The target was bL21, a protein of the large ribosomal subunit, from an unclassified member of Candidatus Saccharibacteria. The site lay across several of its strands and the neighbouring loops, and the binder was a nanobody of 115 residues.

Target sequence: MADKTTKKAVIATGGKQYLVSEGETLLVELLTPAKDASFEALMVIDGDNVTVGAPIVEGVKVTADITEQVVKADKITAIRYKAKKRVHKTKGHRQRHTQIKITKIS

Starting nanobody: QVQLQESGGGLVQAGGSLRLSCAVSGIISSNYFAYWYRQAPGKQRELVAIILANGETDYADSAKGRFTISRDNTKNTVYLQMDNLKPEDTAVYYCNAVWNGRNYWGQGTQVTVSS

Modelled complex:
Amino acid sequence: MADKTTKKAVIATGGKQYLVSEGETLLVELLTPAKDASFEALMVIDGDNVTVGAPIVEGVKVTADITEQVVKADKITAIRYKAKKRVHKTKGHRQRHTQIKITKIS
Amino acid sequence: QVQLQESGGGLVQAGGSLRLSCAVSGIISSNYFAYWYRQAPGKQRELVAIILANGETDYADSAKGRFTISRDNTKNTVYLQMDNLKPEDTAVYYCNAVWNGRNYWGQGTQVTVSS
């Protein structure tokens, strides 16, 4: 039974795909700085009505708020301190993500 | 050239099981999502299950608890394990893959569930 009250979509960003629902919060590959984001849908699931794009579902946008622009997998706070002896952690290539909240699939 | 080939369909008694396979060729990596549709005579196609490249899955309510979608990236094959089959599951089952913004489609495999 695909009779769900919540619309879903598959989006692609940063070389990855995500199955998202309205109101869902998720981490995606790092986005360009902004207050919000908009994505094309590769597939839209609206109860029994499923639309698959060729390549995208025309006329549908997935909008989201960017709730945290940069979320690091591991965050090192230089301390301190202070004082202290030097910071031991390196600034290597850590995975950086953007946290978004899906506002509408339309 | 991307090609999808379904297999594993057939005739089965109600309550029985089948495992459908979908061999995917021509996609270099596992970076695609896949899904199964089915279409019974006189009915619209309905989504059965989806699996993303990261292994995340979702199911139609009619399939939850009975069907399992999976993938084996070493064989580049997508599966649909169907348990506790019912006559209502009788349909042609199509495997689909979405890669690089394009949707690819198999020829389908018939599943027939007798009461």

Every structure here was computed, and every verdict on binding was a prediction drawn from a modelled interface, with nothing measured. Residues are numbered sequentially along each chain, not by an antibody scheme. At each step, a script edited the best nanobody so far, which we will call the reference.

## Step 1: Positions 32, 53 and 101

With Y32→T, A53→K and G101→F, one edit in each binding loop, the modelled interface deteriorated. The binder's Y32 and A53 had only grazed target Q17, and its G101 had brushed target P55. The variant could not be placed reliably, so we had no new contacts to read and could not single out an edit.

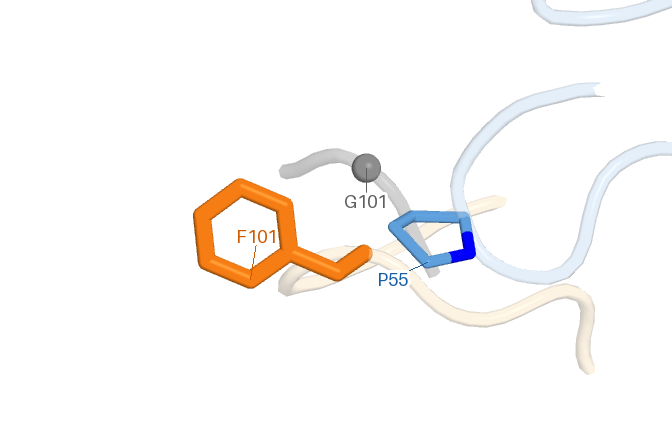
G101→F near target P55, laid onto the reference pose, with the old side chain gray, the new one orange and the target blue. Throughout, dashed lines are the polar contacts of just the one model drawn; the description keeps to bonds found in a majority of the models.

## Step 2: Positions 32, 33 and 98

Next came Y32→F, F33→L and V98→A, and the modelled interface deteriorated. Of these binder residues, F33 had been the most engaged, lying against target V10, Q17, L42 and M43. Leucine may have covered that patch less well than a broad ring, but the new pose was uncertain and the edit was never tried alone.

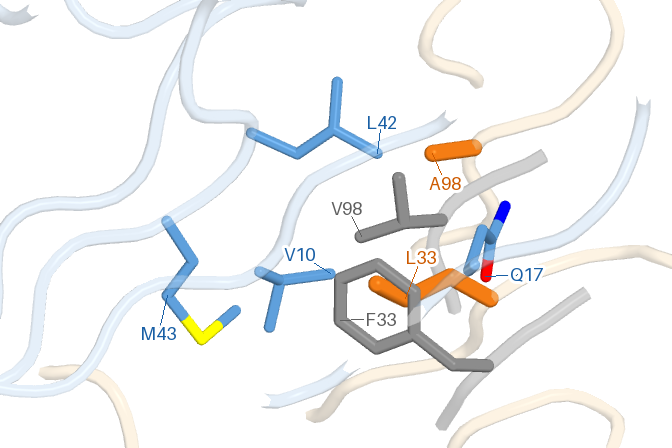
F33→L and V98→A, with target V10, Q17, L42 and M43.

## Step 3: Positions 50, 101 and 103

The combination I50→Y, G101→R and N103→R made the modelled interface deteriorate sharply. The binder's I50 had rested on target M43, and its N103 on target V52. A bulky ring and two long, charged side chains may have suited this nonpolar surface poorly, though no dependable pose emerged to confirm that.

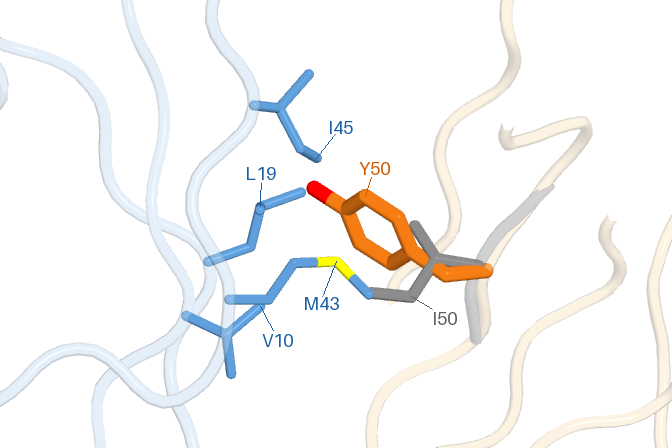
I50→Y laid onto the reference pose, with target V10, L19, M43 and I45.

## Step 4: Positions 32, 58 and 103

Under Y32→A, D58→N and N103→S, the modelled interface deteriorated. Consider the binder's D58, which had formed a salt bridge with target K8 and leaned on target L19. Asparagine has nearly the shape of aspartate but no charge, so losing that pairing was a plausible cost. Two accompanying edits and an unsettled pose kept this an inference.

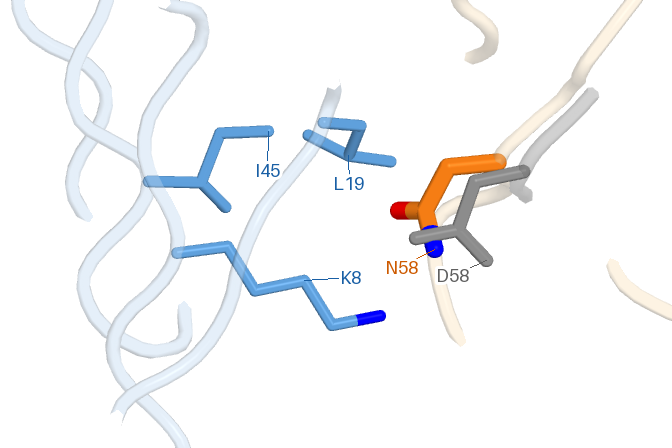
D58→N, with target K8, L19 and I45.

## Step 5: Position 54

A single edit, N54→G, caused the modelled interface to deteriorate severely. The binder's N54 had made no consistent contact with the target, and the variant had no trustworthy placement, so contacts did not explain the result. Glycine frees the backbone, which may have changed the shape of CDR2 in this particular sequence.

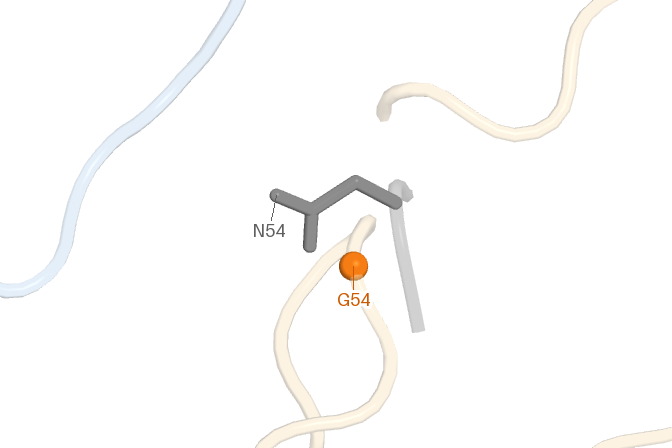
N54→G, with no target residue close enough to be drawn.

## Step 6: Positions 35, 52 and 101

When Y35→H, L52→F and G101→N went in together, the modelled interface deteriorated greatly. Two hydrophobic contacts were at stake: binder Y35 against target M43 and V52, and binder L52 against target Y18 and L19. One side chain became smaller and more polar, the other larger, and without a clear pose their effects could not be separated.

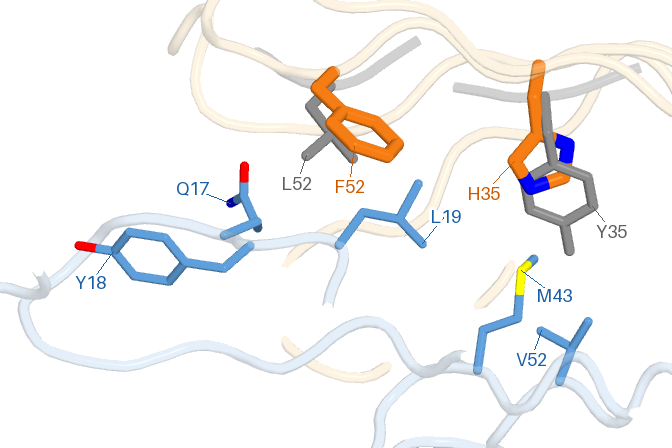
L52→F and Y35→H laid onto the reference pose, with target Q17, Y18, L19, M43 and V52.

## Step 7: Position 35

With Y35→G alone, the modelled interface deteriorated. Glycine removed the entire side chain that had covered target M43 and V52. That probably left a gap over two nonpolar residues, although the variant's position was too uncertain to show one.

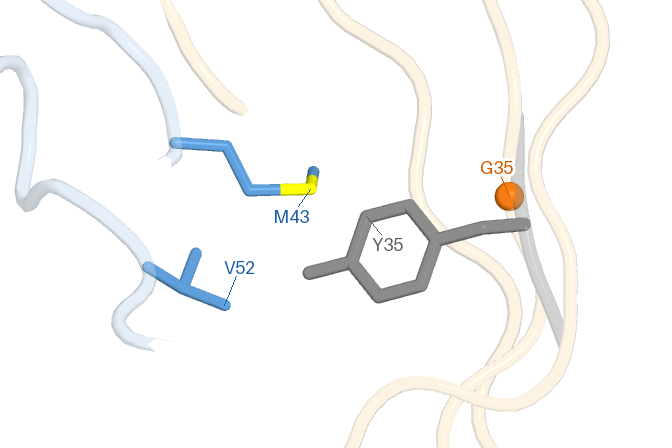
Y35→G, with target M43 and V52.

## Step 8: Position 56

The edit E56→Y brought a large deterioration in the modelled interface. The binder's glutamate had only skimmed target L19, so there was little contact to lose. Perhaps a rigid ring was hard to accommodate there, but the variant gave no reliable pose in which to check.

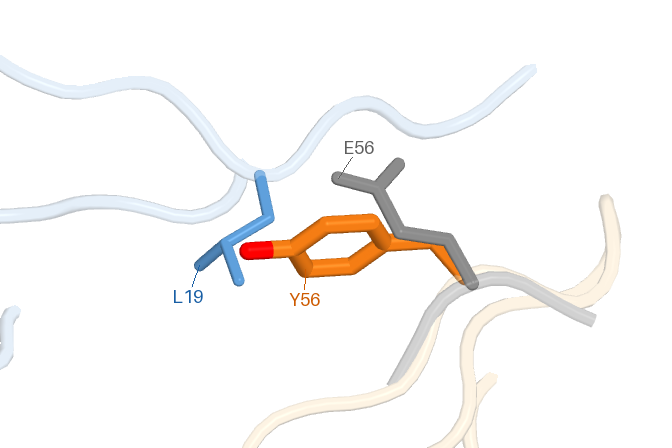
E56→Y laid onto the reference pose, beside target L19.

## Step 9: Position 31

After N31→R, the modelled interface deteriorated steeply. The binder's N31 had made a hydrogen bond to the backbone of target G15. Arginine can also donate hydrogen bonds, but from the end of a much longer, charged side chain. It may have fitted that spot badly, though its own contacts remained undetermined.

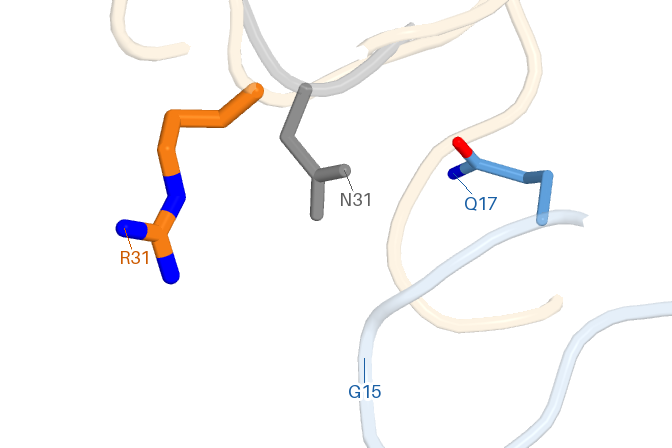
N31→R, with target G15 and Q17.

## Step 10: Position 52

Tried by itself, L52→F made the modelled interface deteriorate sharply. The binder's leucine had nestled against target Y18 and L19, whereas the phenylalanine variant found no convincing placement. Both residues are hydrophobic, so size and shape were the likely issue. This edit could have been enough to account for step 6.

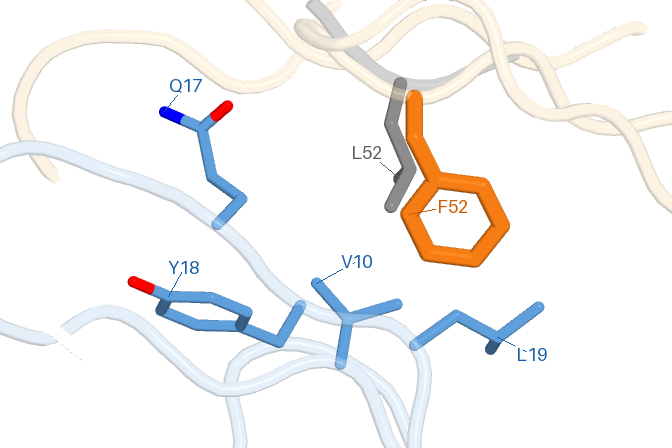
L52→F laid onto the reference pose, with target V10, Q17, Y18 and L19.

## Step 11: Positions 31, 35 and 101

This step joined N31→S, Y35→I and G101→R, and the modelled interface deteriorated heavily. Serine may have been too short to reach the backbone of target G15, and branched isoleucine may have been a poor substitute for the ring over target M43 and V52. The pose was too doubtful to test either idea.

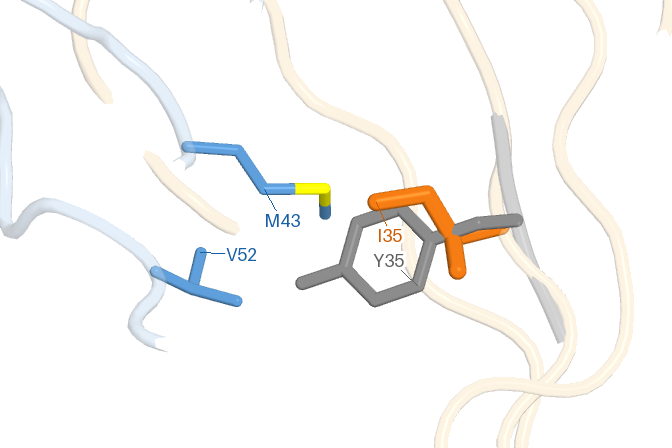
Y35→I laid onto the reference pose, with target M43 and V52.

## Step 12: Positions 31, 32 and 52

With N31→P, Y32→F and L52→F, the modelled interface deteriorated by a wide margin. Proline removed the amide that had bonded to target G15, and the new contacts could not be established. We had already seen a large loss from L52→F alone, however, so this told us little about the other two edits.

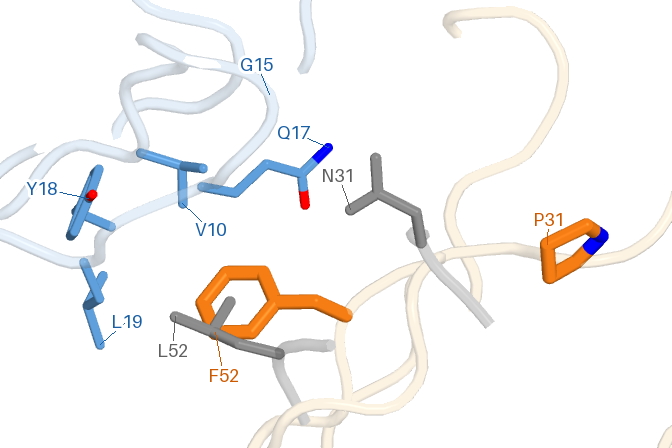
L52→F and N31→P, with target V10, G15, Q17, Y18 and L19.

## Step 13: Position 35

The lone edit Y35→L made the modelled interface deteriorate. Leucine kept a hydrophobic side chain where tyrosine had met target M43 and V52, yet the binder could not be placed with confidence. Taken with the glycine, histidine and isoleucine variants, this suggested that tyrosine's reach and flat face mattered.

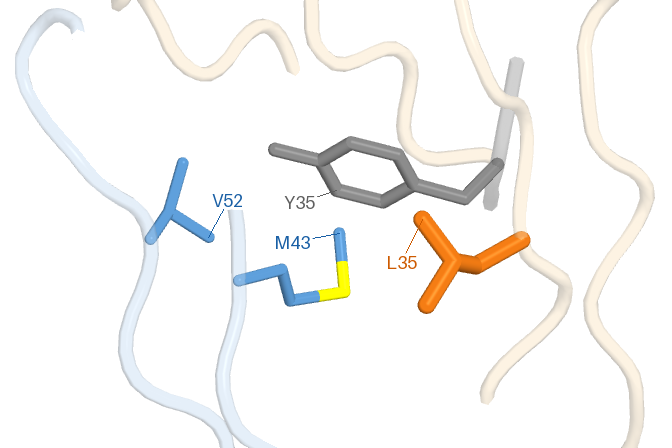
Y35→L, with target M43 and V52.

## Step 14: Position 29

With S29→D, the modelled interface improved. Neither the serine nor the aspartate held a consistent contact with the target, so direct contacts offered no explanation. An indirect effect on the conformation of CDR1 was one possibility. This variant replaced the starting design as the reference, carrying D29 forward.

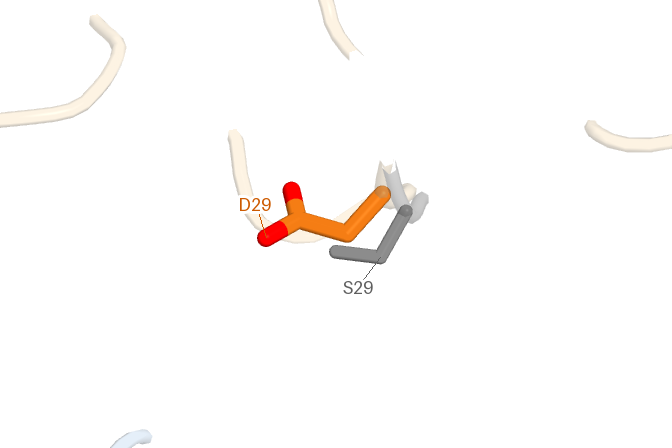
S29→D, with no target residue close enough to be drawn.

## Step 15: Positions 56, 98 and 103

Adding E56→M, V98→I and N103→Q made the modelled interface deteriorate. The binder's M56 settled against target L19, which glutamate had only brushed, and its I98 lightly touched target L42 and V52. But binder Q103 merely grazed target V52 and G53, where asparagine had sat firmly on V52, and binder F33 lost its packing against target M43. Those losses may have outweighed the gain, and the edits were not kept.

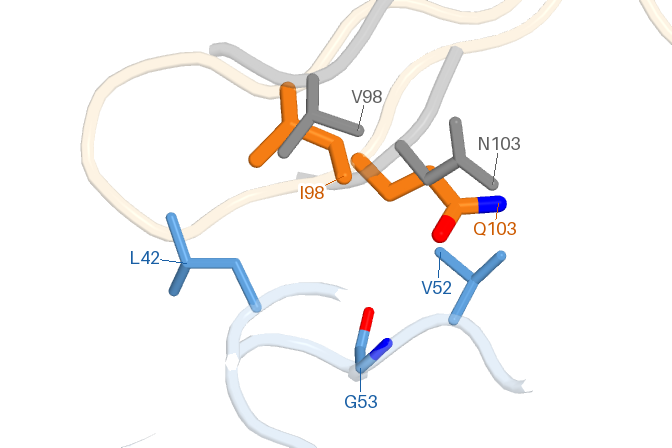
N103→Q and V98→I, with target L42, V52 and G53.

## Step 16: Position 50

Following I50→D, the modelled interface deteriorated severely. In the reference, the binder's I50 lay in light contact with target V10, L19 and M43. The variant had no settled pose, but burying a charge among nonpolar residues would be costly. Together with the tyrosine of step 3, this pointed toward a moderately sized hydrophobic residue here.

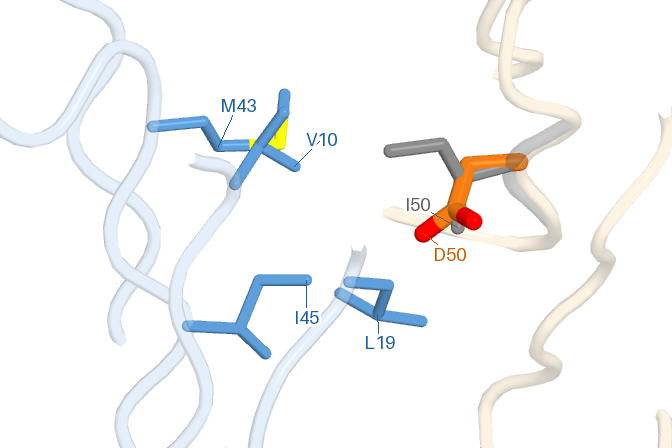
I50→D laid onto the reference pose, with target V10, L19, M43 and I45.

## Step 17: Position 103

On its own, N103→Q left the modelled interface essentially unchanged. Glutamine rested against target V52 as asparagine had, suggesting that this position accepted an amide of either length. The reference kept N103.

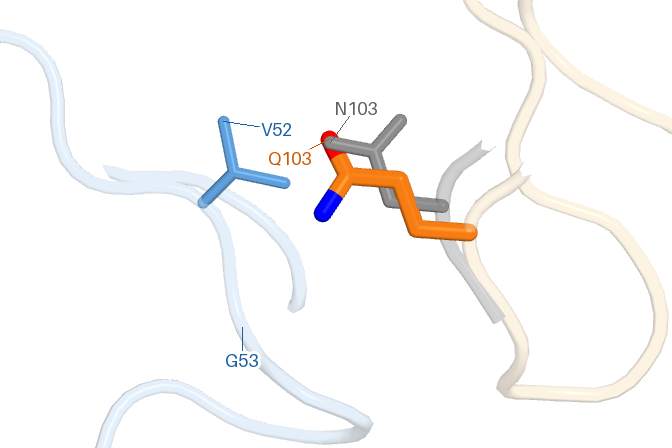
N103→Q, with target V52 and G53.

## Step 18: Positions 28, 32 and 54

When I28→T, Y32→W and N54→G went in together, the modelled interface improved. The contacts did little to explain it. Binder position 28 had no steady partner before or after, W32 grazed target Q17 as tyrosine had, and G54 gave up a faint contact with that same residue.

Recall that N54→G alone had been very damaging in the starting design. Its effect apparently depended on the surrounding sequence, though no single edit could be credited here. All three entered the reference.

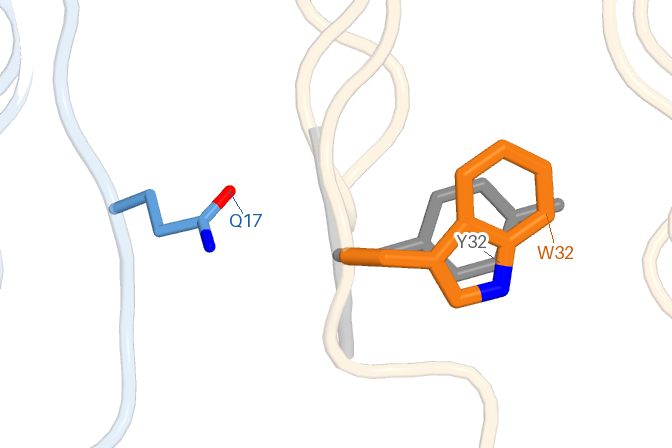
Y32→W, beside target Q17.

## Step 19: Positions 56, 98 and 103

The trio E56→M, V98→I and N103→Q was applied to this reference, and the modelled interface improved. The binder's M56 lay snugly against target Y18 and L19, where glutamate had made only glancing contact. Its I98 pressed on target V52, which valine had just brushed, and its Q103 maintained the packing there. Meanwhile, binder Y35 shifted from target V52 to V50.

Flexible, nonpolar methionine and the slightly larger isoleucine plausibly covered these hydrophobic surfaces better. Yet the same edits had lost ground in step 15, so their benefit depended on the changes from step 18. All three were kept.

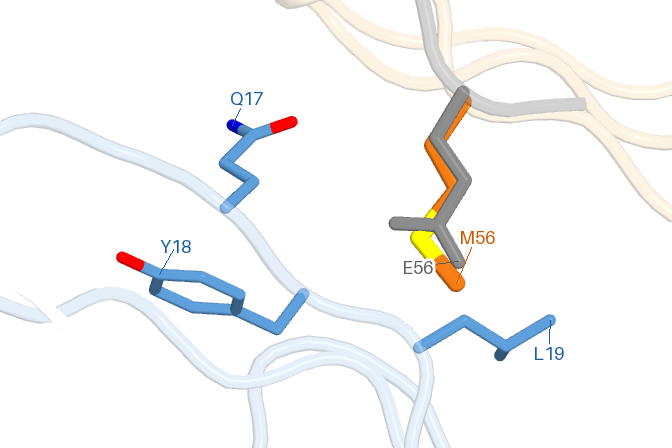
E56→M, with target Q17, Y18 and L19.

## What the predictions favored

The best design was the one from step 19, with a modelled interface greatly improved over the start. It carried I28→T, S29→D, Y32→W, N54→G, E56→M, V98→I and N103→Q.

Final nanobody: QVQLQESGGGLVQAGGSLRLSCAVSGITDSNWFAYWYRQAPGKQRELVAIILAGGMTDYADSAKGRFTISRDNTKNTVYLQMDNLKPEDTAVYYCNAIWNGRQYWGQGTQVTVSS

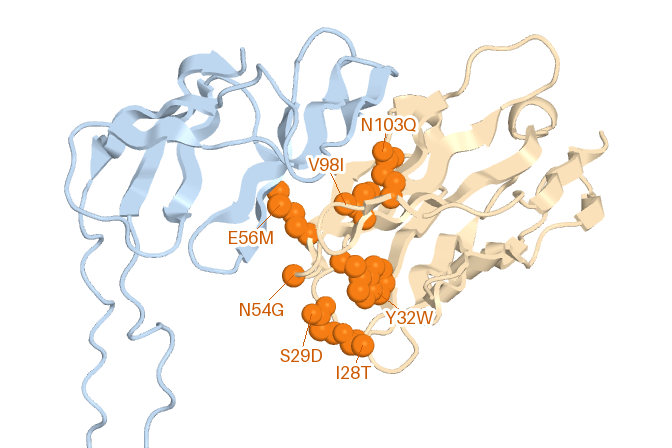
The whole final complex, with the target pale blue, the binder pale orange and the side chains that differ from the start as orange spheres.

So what did this target want? The predictions favored a broad hydrophobic face with closely fitted shapes. Aromatic rings suited two binder positions, with F33 on target V10, L42 and M43, and Y35 on target M43 and V50. Aliphatic side chains suited the rest of the core: framework L47 met target M1, I45 and V50, binder I50 met target M1 and M43, and binder L52 met target V10, Q17, Y18 and L19. Beside them, the binder's flexible M56 covered target Y18 and L19, while its I98 and Q103 shared target V52.

Polar contacts completed the face. The binder's acidic D58 paired with target K8, and hydrogen bonds involving backbone atoms linked binder L47, A53 and Y59 to target D48, Q17 and A2, respectively.

Single edits argued against aspartate at binder position 50, phenylalanine at 52, tyrosine at 56, arginine at 31, and trading Y35 for glycine or leucine. The case against changing F33, D58 or G101 was weaker, since it came only from combined edits. Overall, the predictions favored preserving the core and its salt bridge, adjusting the surrounding loops, and judging each edit within the sequence that carried it.